# Mutating a nanobody against a plant dirigent protein

Target, a dirigent protein from a flowering plant: MTPSISATHFLFLLLILSSSIAYSQQDEAFFVKKSMDKKLLGLETEQLSHLRLYWHDVLSGENPTSIEIVPPISDKFISGFGYIRMIDNALTEEQDRSSKLLGRAQGLYASASQDKVALLMAMNFVFTSGKYNGSSISLYGRNPWLENVRELSVIGGSGLFRFARGYATLHTVEIDIAKGNAVVEYNIYIFHYADSIALF

Starting binder, a 116-residue nanobody: EVKLVESGGGLVQPGGSLRLSCAASGSKYQMAFMGWYRQTPGKQRDLVADIMSDGTAHYGDSVKGRFTISRDNTKNTVYLQMNSLKPEDTAVYYCYGLTNTFKLYWGQGTQVTVSS

Predicted structure:
């Protein structure tokens, strides 16, 4: 029998450790393609931008942009808990629907409280004109839509808004019950890299 | 089944007052908005007033300062106090209710006539 700290035991322990290290480095080589230089990607200078735009929720009429996809699951919740609508809402430069189209808000909102009127909002604002054409920002949060001013988070973006973060305030500026329209003013405050994707 | 029942319409002389009521029954969901539209022959329905469940009220320009809307959430009832009535206020007044699940309901309408 070899000593308890023999060369054989030590070599075996070293082999086990070496295998674990090599395995870990192999995993990174397979799916981590390359560490990236933020300077070369234009990710050094953040700016804070303020976007103001108008979100148009059209629930009825000839061309609704907001449709119910899940009715309330049970009538025991006066909040309508579980209710979901899918949306593809116009985003305009001014409150007037005929003003310049900036893009579309695409996503869903759901009644996410058993006892309060509050919507979970999960949307991408996809820009279709101007400098940001083809870029998007992602908004997420709690919307107690009967309150005067509400707040959502900007949790990310795409294109020129890659790595974006921030918040938005929501203020309902128009409700037309007979036509099934609601217009919400968004003031969005975004930290983003001004020169990022433009270099690629 | 949700029903909206209006009451309080009728004939009144110019400068007079009326109080409209509208009770919602059968709704299992909170009425986020309740209020009135009015319609004269040959025209579209126009907003008169509505009120949110938190008491926030909105008025059409032609009635602002003369009409007052209020609601009793425990009775699911909305009230419209109409003062200083003018012949131009003559119309069918339709109660409406919007639930917090965005279902829209209309009453059958009540006639208000302002004439000497």
């Amino acid at each position: 029998m070899t000593p308890s700290i023999s060369a054989t035991h030590f070599l075996f322990l070293l082999l086990i450790l070496s295998s674990s290290i090599a395995y870990s480095q192999q995993d990174e080589a397979f799916f981590v393609k390359k560490s990236m230089d933020k300077k070369l990607l234009g990710l050094e200078t953040e700016q804070l931008s303020h976007l103001r735009l108008y979100w148009h929720d059209v629930l009825s009429g000839e061309n609704p942009t907001s449709i119910e996809i899940v009715p309330p699951i049970s009538d025991k919740f006066i909040s309508g808990f579980g209710y979901i609508r899918m949306i593809d809402n116009a985003l305009t430069e001014e409150q007037d629907r005929s003003s310049k189209l900036l893009g579309r808000a695409q996503g869903l909102y759901a009644s996410a409280s058993q006892d309060k009127v509050a919507l979970l909002m999960a949307m991408n604002f996809v820009f279709t004109s101007g400098k940001y054409n083809g870029s998007s920002i992602s908004l997420y949060g709690r919307n107690p839509w009967l309150e005067n001013v509400r707040e959502l988070s900007v949790i990310g973006g795409s294109g020129l808004f890659r790595f974006a973060r921030g918040y938005a305030t929501l203020h309902t500026v128009e409700i037309d019950i007979a036509k099934g329209n609601a217009v919400v003013e968004y003031n969005i405050y975004i930290f983003h890299y001004a020169d990022s994707i433009a270099l690629f | 089944e949700v029903k909206l029942v209006e009451s309080g319409g009728g004939l009144v002389q110019p400068g007079g007052s009326l109080r409209l009521s509208c009770a919602a029954s059968g709704s299992k969901y909170q009425m986020a908005f309740m209020g009135w539209y009015r319609q004269t022959p040959g025209k579209q329905r126009d907003l008169v007033a509505d009120i949110m469940s938190d008491g926030t009220a909105h008025y059409g320009d032609s009635v602002k300062g003369r009409f007052t809307i209020s609601r009793d959430n425990t009775k699911n009832t909305v009230y419209l106090q109409m003062n200083s009535l003018k012949p131009e206020d003559t119309a069918v007044y339709y109660c409406y209710g919007l639930t917090n699940t965005f279902k829209l309901y209309w009453g059958q309408g009540t006639q208000v006539t302002v004439s000497s």

Residues are numbered sequentially along each chain, without an antibody numbering scheme. The site on the target was largely hydrophobic. It included a loop running from Pro72 to Gly80, a patch around Leu59, Tyr83, Tyr109, Val117, Trp145 and Leu146, and a stretch from Ile175 to Ala178. Its charged residues included Glu68, Asp75 and Arg85. The nanobody engaged it mainly through the CDR1 and CDR3 loops.

All structures and binding effects described here were computed, and none was measured. Each mutant was built on the best design so far, called the parent, and compared with it. Mutations always refer to the nanobody.

## Y29L + F102I

Tyr29 in CDR1 lay against the target's Pro72, Ile78 and Gly80, while Phe102 in CDR3 sat among its Leu59, Tyr83, Arg85, Tyr109 and Trp145. Replacing both was predicted to be neutral, and the parent stayed. Leu29 kept only target Ile78, and Ile102 kept Leu59, Tyr109 and Trp145. Smaller hydrophobic side chains apparently preserved enough of the packing.

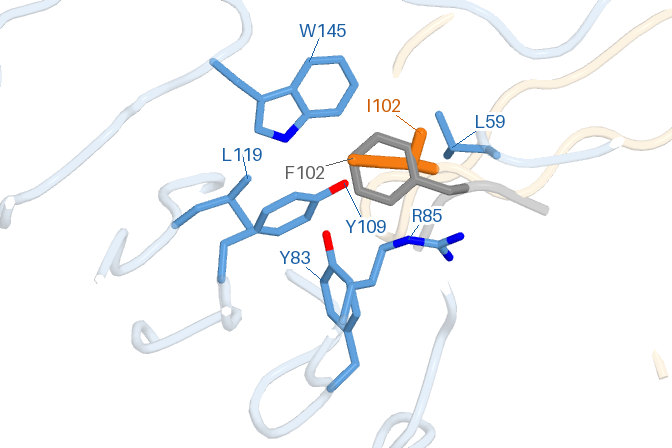
F102I near target Leu59, Tyr109 and Trp145, with the old side chain in gray, the new one in orange and target residues in blue. In every panel, a dashed line is a polar contact in that particular model; the text follows the consensus of the predictions, so the two can differ.

## K28R

Lys28 in CDR1 formed a salt bridge with target Asp75. Arginine left predicted binding about the same and was not adopted. It made the same bridge, suggesting that either positive side chain could serve.

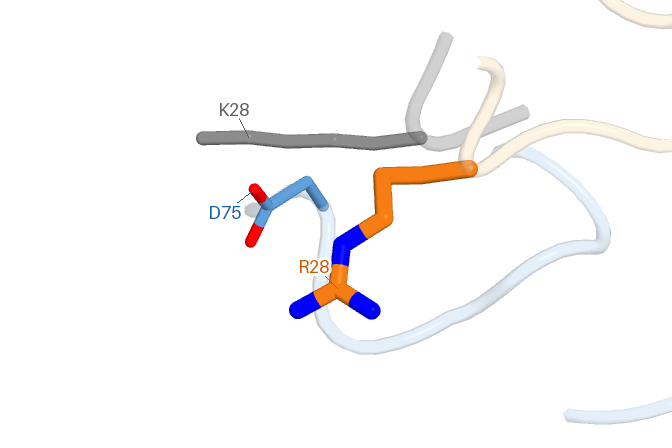
K28R beside target Asp75.

## N100R

Asn100 in CDR3 hydrogen-bonded to the backbone of target Ile78 and nestled against Ser79 and Val117. With arginine, predicted binding was weaker, so asparagine stayed. The mutant could not be placed reliably on the target. A long, charged side chain may have been too much for a spot so close to the target's backbone.

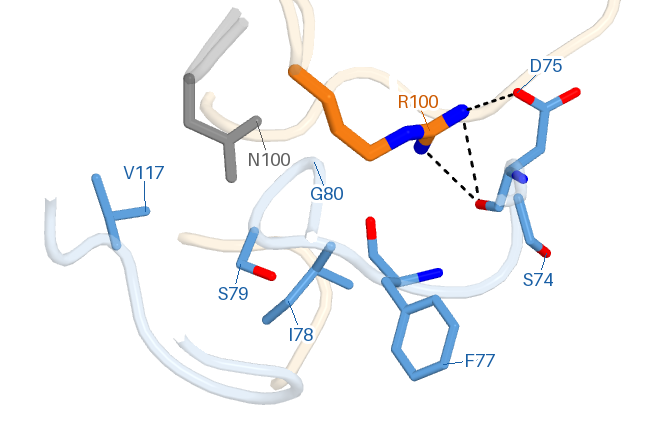
N100R near target Ile78, Ser79 and Val117.

## S53L

Ser53 in CDR2 only grazed target Leu146. Leucine was predicted to be tolerated, without earning a place in the parent. It did settle against Leu146, but that contact, probably at the rim of the interface, seemed to add little.

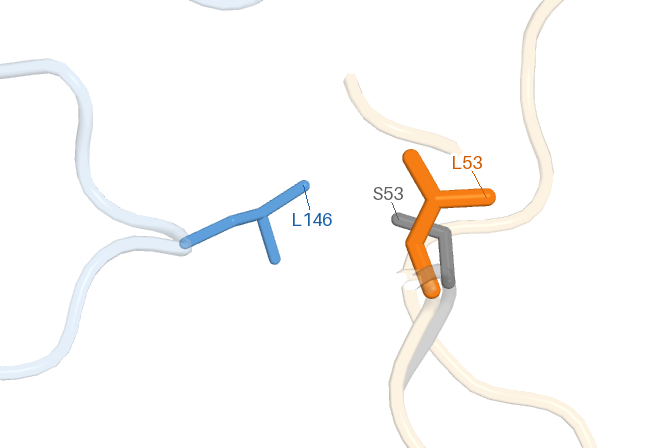
S53L beside target Leu146.

## N100D

This mutation also replaced Asn100, the hydrogen-bond partner of target Ile78. The calculation strongly disfavored it, and it was dropped. No dependable binding pose emerged. Aspartate is about the size of asparagine but cannot donate a side-chain hydrogen bond, and partly burying its charge near target Val117 would probably be costly.

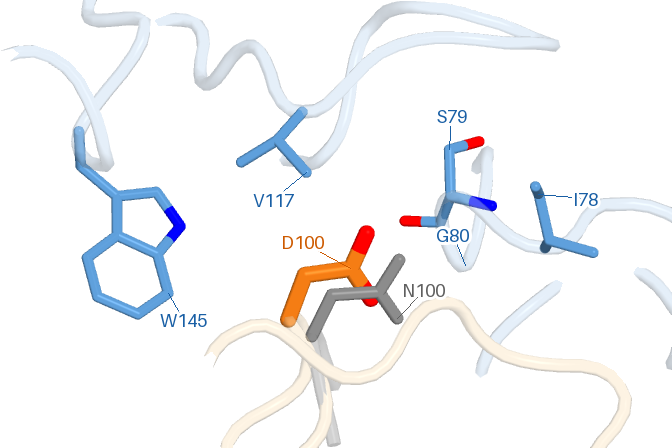
N100D near target Ile78, Ser79 and Val117.

## Q30L

Gln30 in CDR1 met target Ile78 through a hydrogen bond between their backbones. Predicted binding was stronger with leucine, and this mutant became the parent. Leu30 rested against Ile78, likely providing hydrophobic packing that the polar glutamine had not.

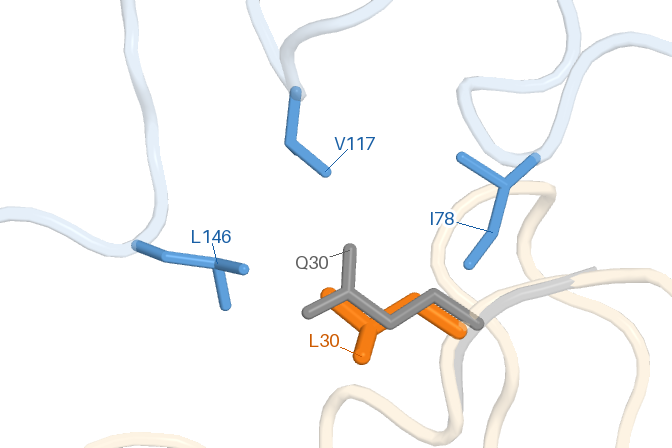
Q30L near target Ile78, Val117 and Leu146.

## Y29L

In the new parent, Tyr29 covered the target's Pro72, Asp75, Ile78 and Gly80. Leucine alone made no appreciable difference to predicted binding, and tyrosine was kept. Leu29 merely brushed the target loop, with small gains and losses of contact elsewhere. The ring's broad footprint was apparently worth less than it looked.

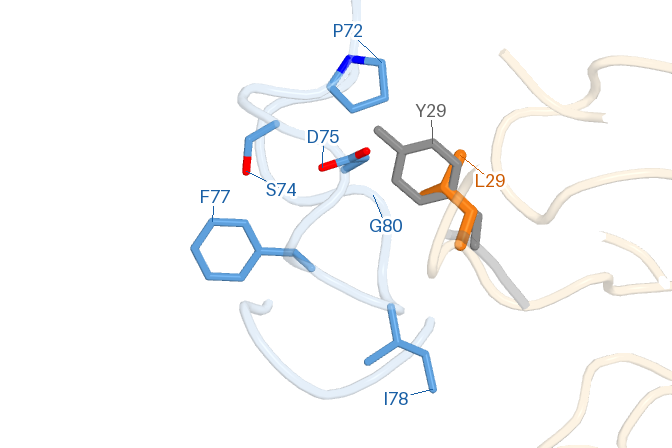
Y29L along the target loop from Pro72 to Gly80.

## L30E + T101D

Leu30 leaned on target Ile78. Thr101 in CDR3 touched target Pro72 and made a backbone hydrogen bond to Tyr83. The pair of mutations was predicted to be highly damaging and was discarded. The complex could not be modelled with confidence. Both put negative charge beside nonpolar target residues, a plausible cause, though their separate effects are unknown.

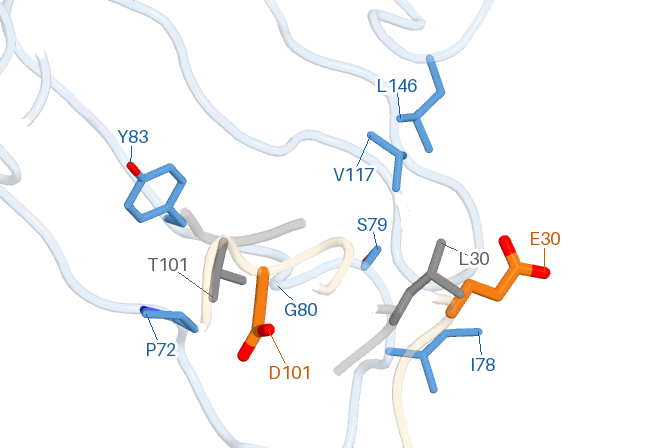
T101D and L30E near target Pro72, Ile78 and Tyr83.

## F102Y

Phe102 was surrounded by the target's Leu59, Tyr83, Arg85, Tyr109 and Trp145. Adding a hydroxyl to its ring was predicted to be deleterious, so phenylalanine remained. Tyr102 lost contact with target Tyr83 and Tyr109. Since isoleucine had been tolerated in an earlier double mutant, this pocket probably cared more about a nonpolar fit than about an aromatic ring.

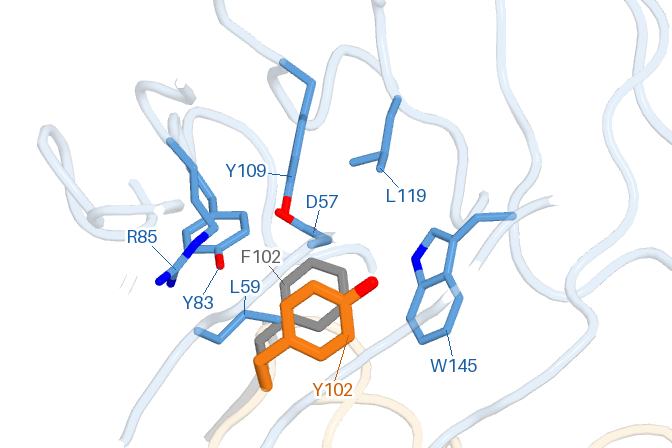
F102Y among target Leu59, Tyr83, Arg85, Tyr109 and Trp145.

## T101G

Thr101 contacted target Pro72 with its backbone bonded to Tyr83. Predicted binding was much weaker with glycine, and the parent was unchanged. The mutant's position on the target was uncertain. Glycine can still make backbone hydrogen bonds, so the likelier problems were lost packing and a floppier CDR3.

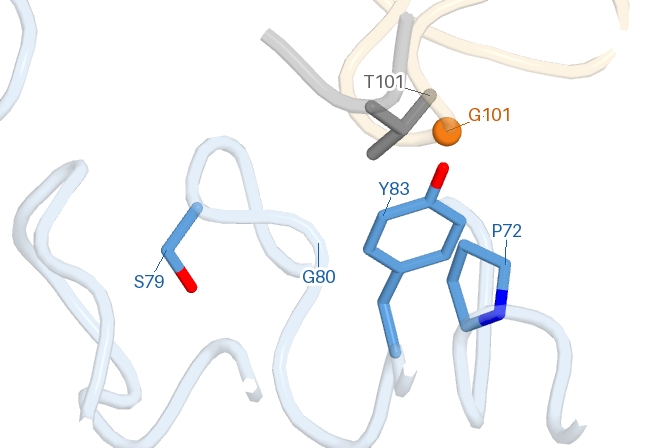
T101G near target Pro72, Gly80 and Tyr83.

## K28Y + N100L + F102L

Lys28 paired with target Asp75, Asn100 bonded to the Ile78 backbone, and Phe102 filled the pocket by Tyr109 and Trp145. The calculation heavily disfavored changing all three, and none was kept. There was no trustworthy pose to inspect. Losing the salt bridge, crowding position 100 or reshaping the pocket contact could each have contributed.

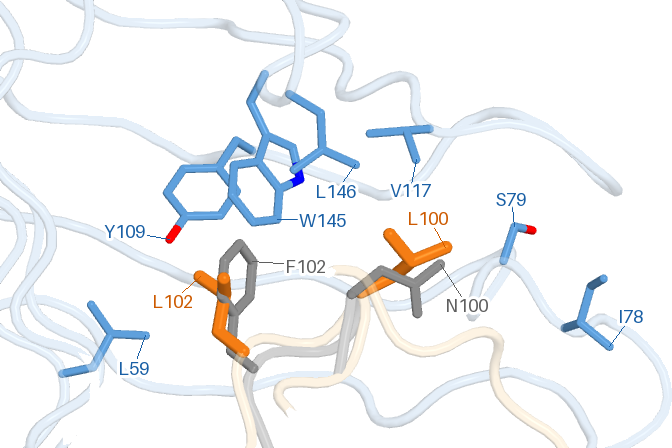
F102L and N100L near target Leu59, Ile78, Tyr109 and Trp145.

## Y29W + F33A + L98V

Tyr29 lay along the target's Pro72 loop, Phe33 in CDR1 contacted its Trp145 and Ile175, and Leu98 in CDR3 just reached its Ile177. This combination was predicted to be severely deleterious and was set aside. Its binding mode was unresolved. Removing the Phe33 ring may have left a hydrophobic gap, but no mutant tested that alone.

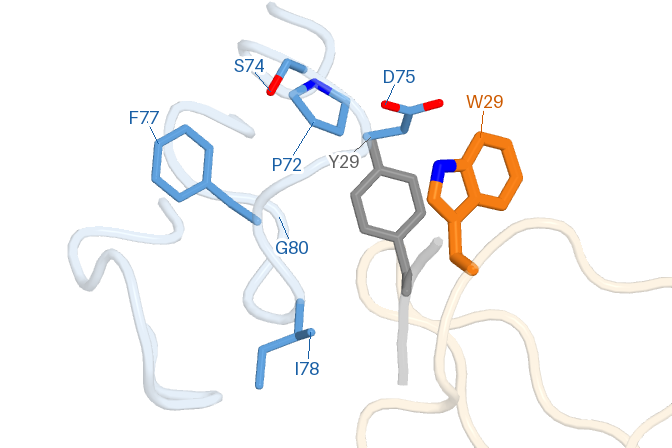
Y29W along the target loop from Pro72 to Gly80.

## N100S

Asn100 still sat by the target's Ile78, Ser79 and Val117. Serine was predicted to be advantageous and was carried forward. It kept the same partners, including the hydrogen bond to the Ile78 backbone, so the contacts alone did not explain the gain. A small, uncharged residue may simply have fitted better, consistent with the results for arginine and aspartate.

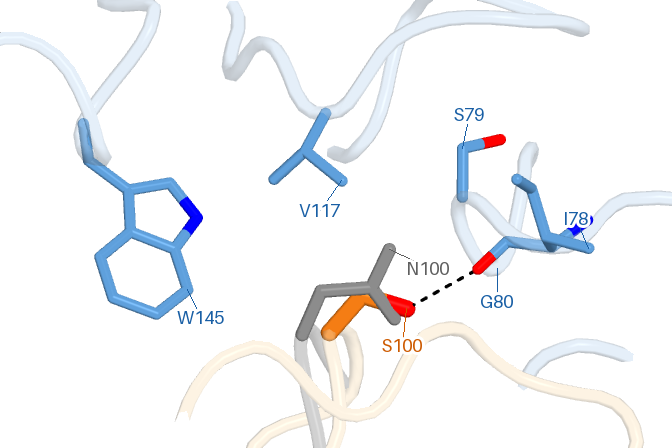
N100S near target Ile78, Ser79 and Val117.

## L98W + F102M + K103W

In CDR3, Leu98 and Lys103 made only glancing contact with target Ile177 and Glu68, respectively, while Phe102 occupied the pocket by Leu59 and Trp145. Predicted binding fell sharply with these mutations, so the parent stood. No convincing complex was obtained. Two tryptophans may have overcrowded the loop, although the methionine and the lost positive charge could also have mattered.

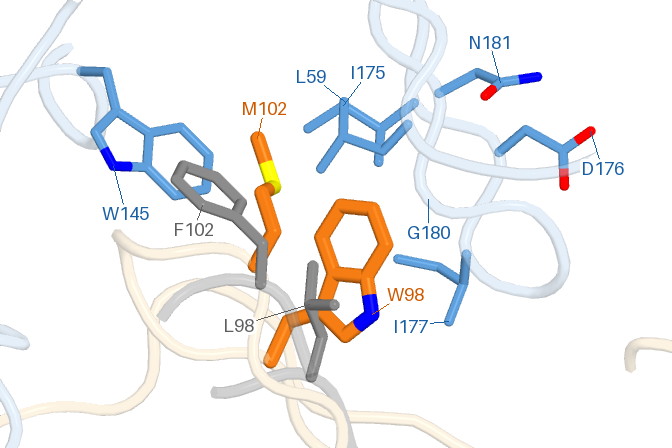
F102M and L98W near target Leu59, Trp145 and Ile177.

## L98F + T101V

Leu98 skimmed target Ile177, and Thr101 made its backbone hydrogen bond to target Tyr83. Together, these mutations were predicted to be beneficial, and both entered the parent. Phe98 reached the target's Leu59, Trp145 and Ile177. Val101 kept the hydrogen bond and fitted against target Pro72, Gly80 and Tyr83. Valine retains threonine's branched shape while swapping a hydroxyl for a methyl group. Better hydrophobic packing was the likely reason, but the credit cannot be divided.

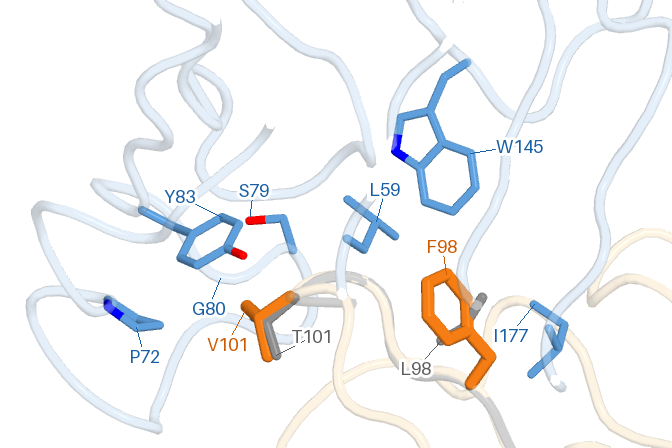
T101V and L98F near target Pro72, Tyr83, Trp145 and Ile177.

## S53I

Ser53 remained at the fringe of target Leu146. Isoleucine was predicted to be neutral, and the parent was retained. Ile53 made hardly any contact either. As with leucine, extra hydrophobic bulk here seemed to offer little.

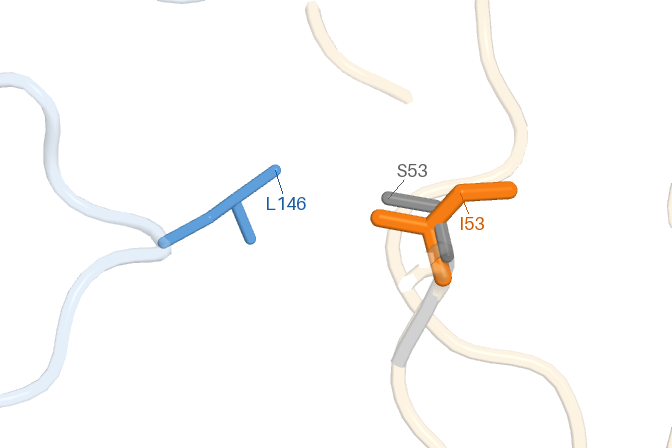
S53I beside target Leu146.

## A32L + S53I + H58K

Ala32 in CDR1 touched the target's Trp145 and Leu146. In CDR2, Ser53 was just within reach of target Leu146, and His58 had no consistent partner. The calculation favored this triple mutant, which became the parent.

Leu32 added a contact with target Val117, and Lys58 hydrogen-bonded to the backbone of target Ile175. The nanobody's Phe33 also gained contacts with target Trp145, Leu146 and Ile177, while its Phe98 lost Trp145 and its Ser100 lost Val117. Ile53 stayed peripheral and had been neutral alone, so the gain probably came from Leu32, Lys58 or both.

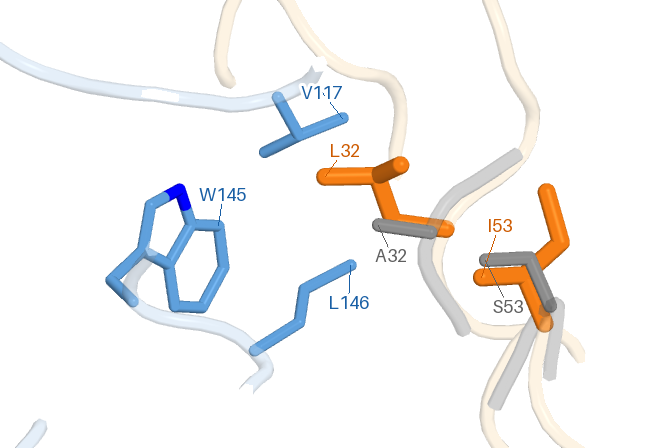
A32L and S53I near target Val117, Trp145 and Leu146.

## S100A

Ser100 hydrogen-bonded to the backbone of target Ile78 and touched Ser79. Alanine was predicted to be tolerated, with no clear gain, so serine stayed. Ala100 kept the Ser79 contact but lost the hydrogen bond. Small size and lack of charge therefore appeared to matter more here than the bond did.

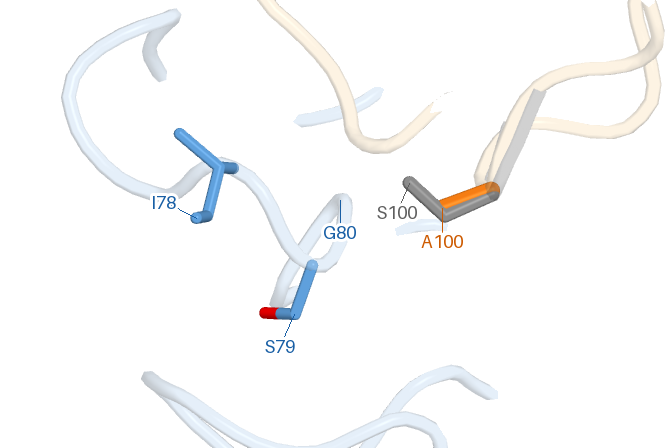
S100A beside target Ile78, Ser79 and Gly80.

## The best design

The best design carried Q30L + A32L + S53I + H58K + L98F + N100S + T101V. Its predicted binding was far stronger than that of the starting nanobody, and its interface was modelled with confidence.

Final sequence: EVKLVESGGGLVQPGGSLRLSCAASGSKYLMLFMGWYRQTPGKQRDLVADIMIDGTAKYGDSVKGRFTISRDNTKNTVYLQMNSLKPEDTAVYYCYGFTSVFKLYWGQGTQVTVSS

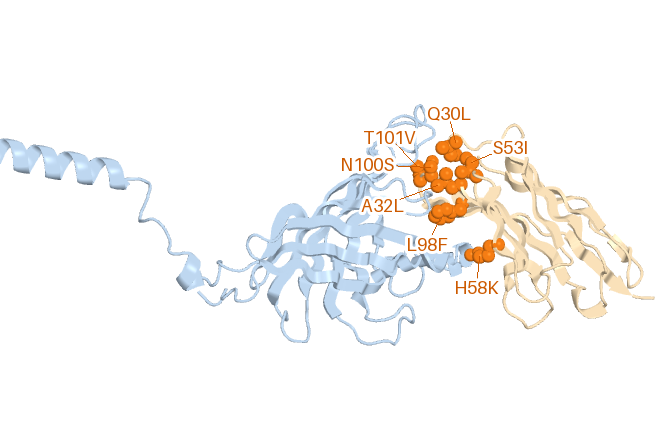
The whole final complex, with the target in pale blue, the nanobody in pale orange and side chains that differ from the start as orange spheres.

## What this target wants from a binder

The predictions favored well-fitted nonpolar side chains across the site. In CDR1, that meant leucine at position 30 against target Ile78, with Leu32 and Phe33 over the target's Trp145 and Leu146. In CDR3, it meant Phe98 against target Ile177, branched Val101 beside target Pro72, and Phe102 in the pocket around target Tyr109. Support for Leu32, Phe98 and Val101 came only from combined mutations, and Phe33 was never changed alone.

Position 100 was best kept small and uncharged, as serine or alanine. The modelled interface also included backbone hydrogen bonds from Leu30 and Val101 to target Ile78 and Tyr83, and a bond from Lys58 to the backbone of target Ile175. Lys28 and Lys103 formed salt bridges with target Asp75 and Glu68, and arginine served equally at 28. Position 29 accepted tyrosine or leucine, and position 53 made little difference.

The calculations argued against charge at position 100, glycine at 101 and tyrosine at 102. Acidic residues at 30 and 101 were disfavored as a pair. Hydrophobicity alone was no guarantee, since combinations that introduced tryptophan at 29, 98 or 103, or leucine at 100, all had much weaker predicted binding.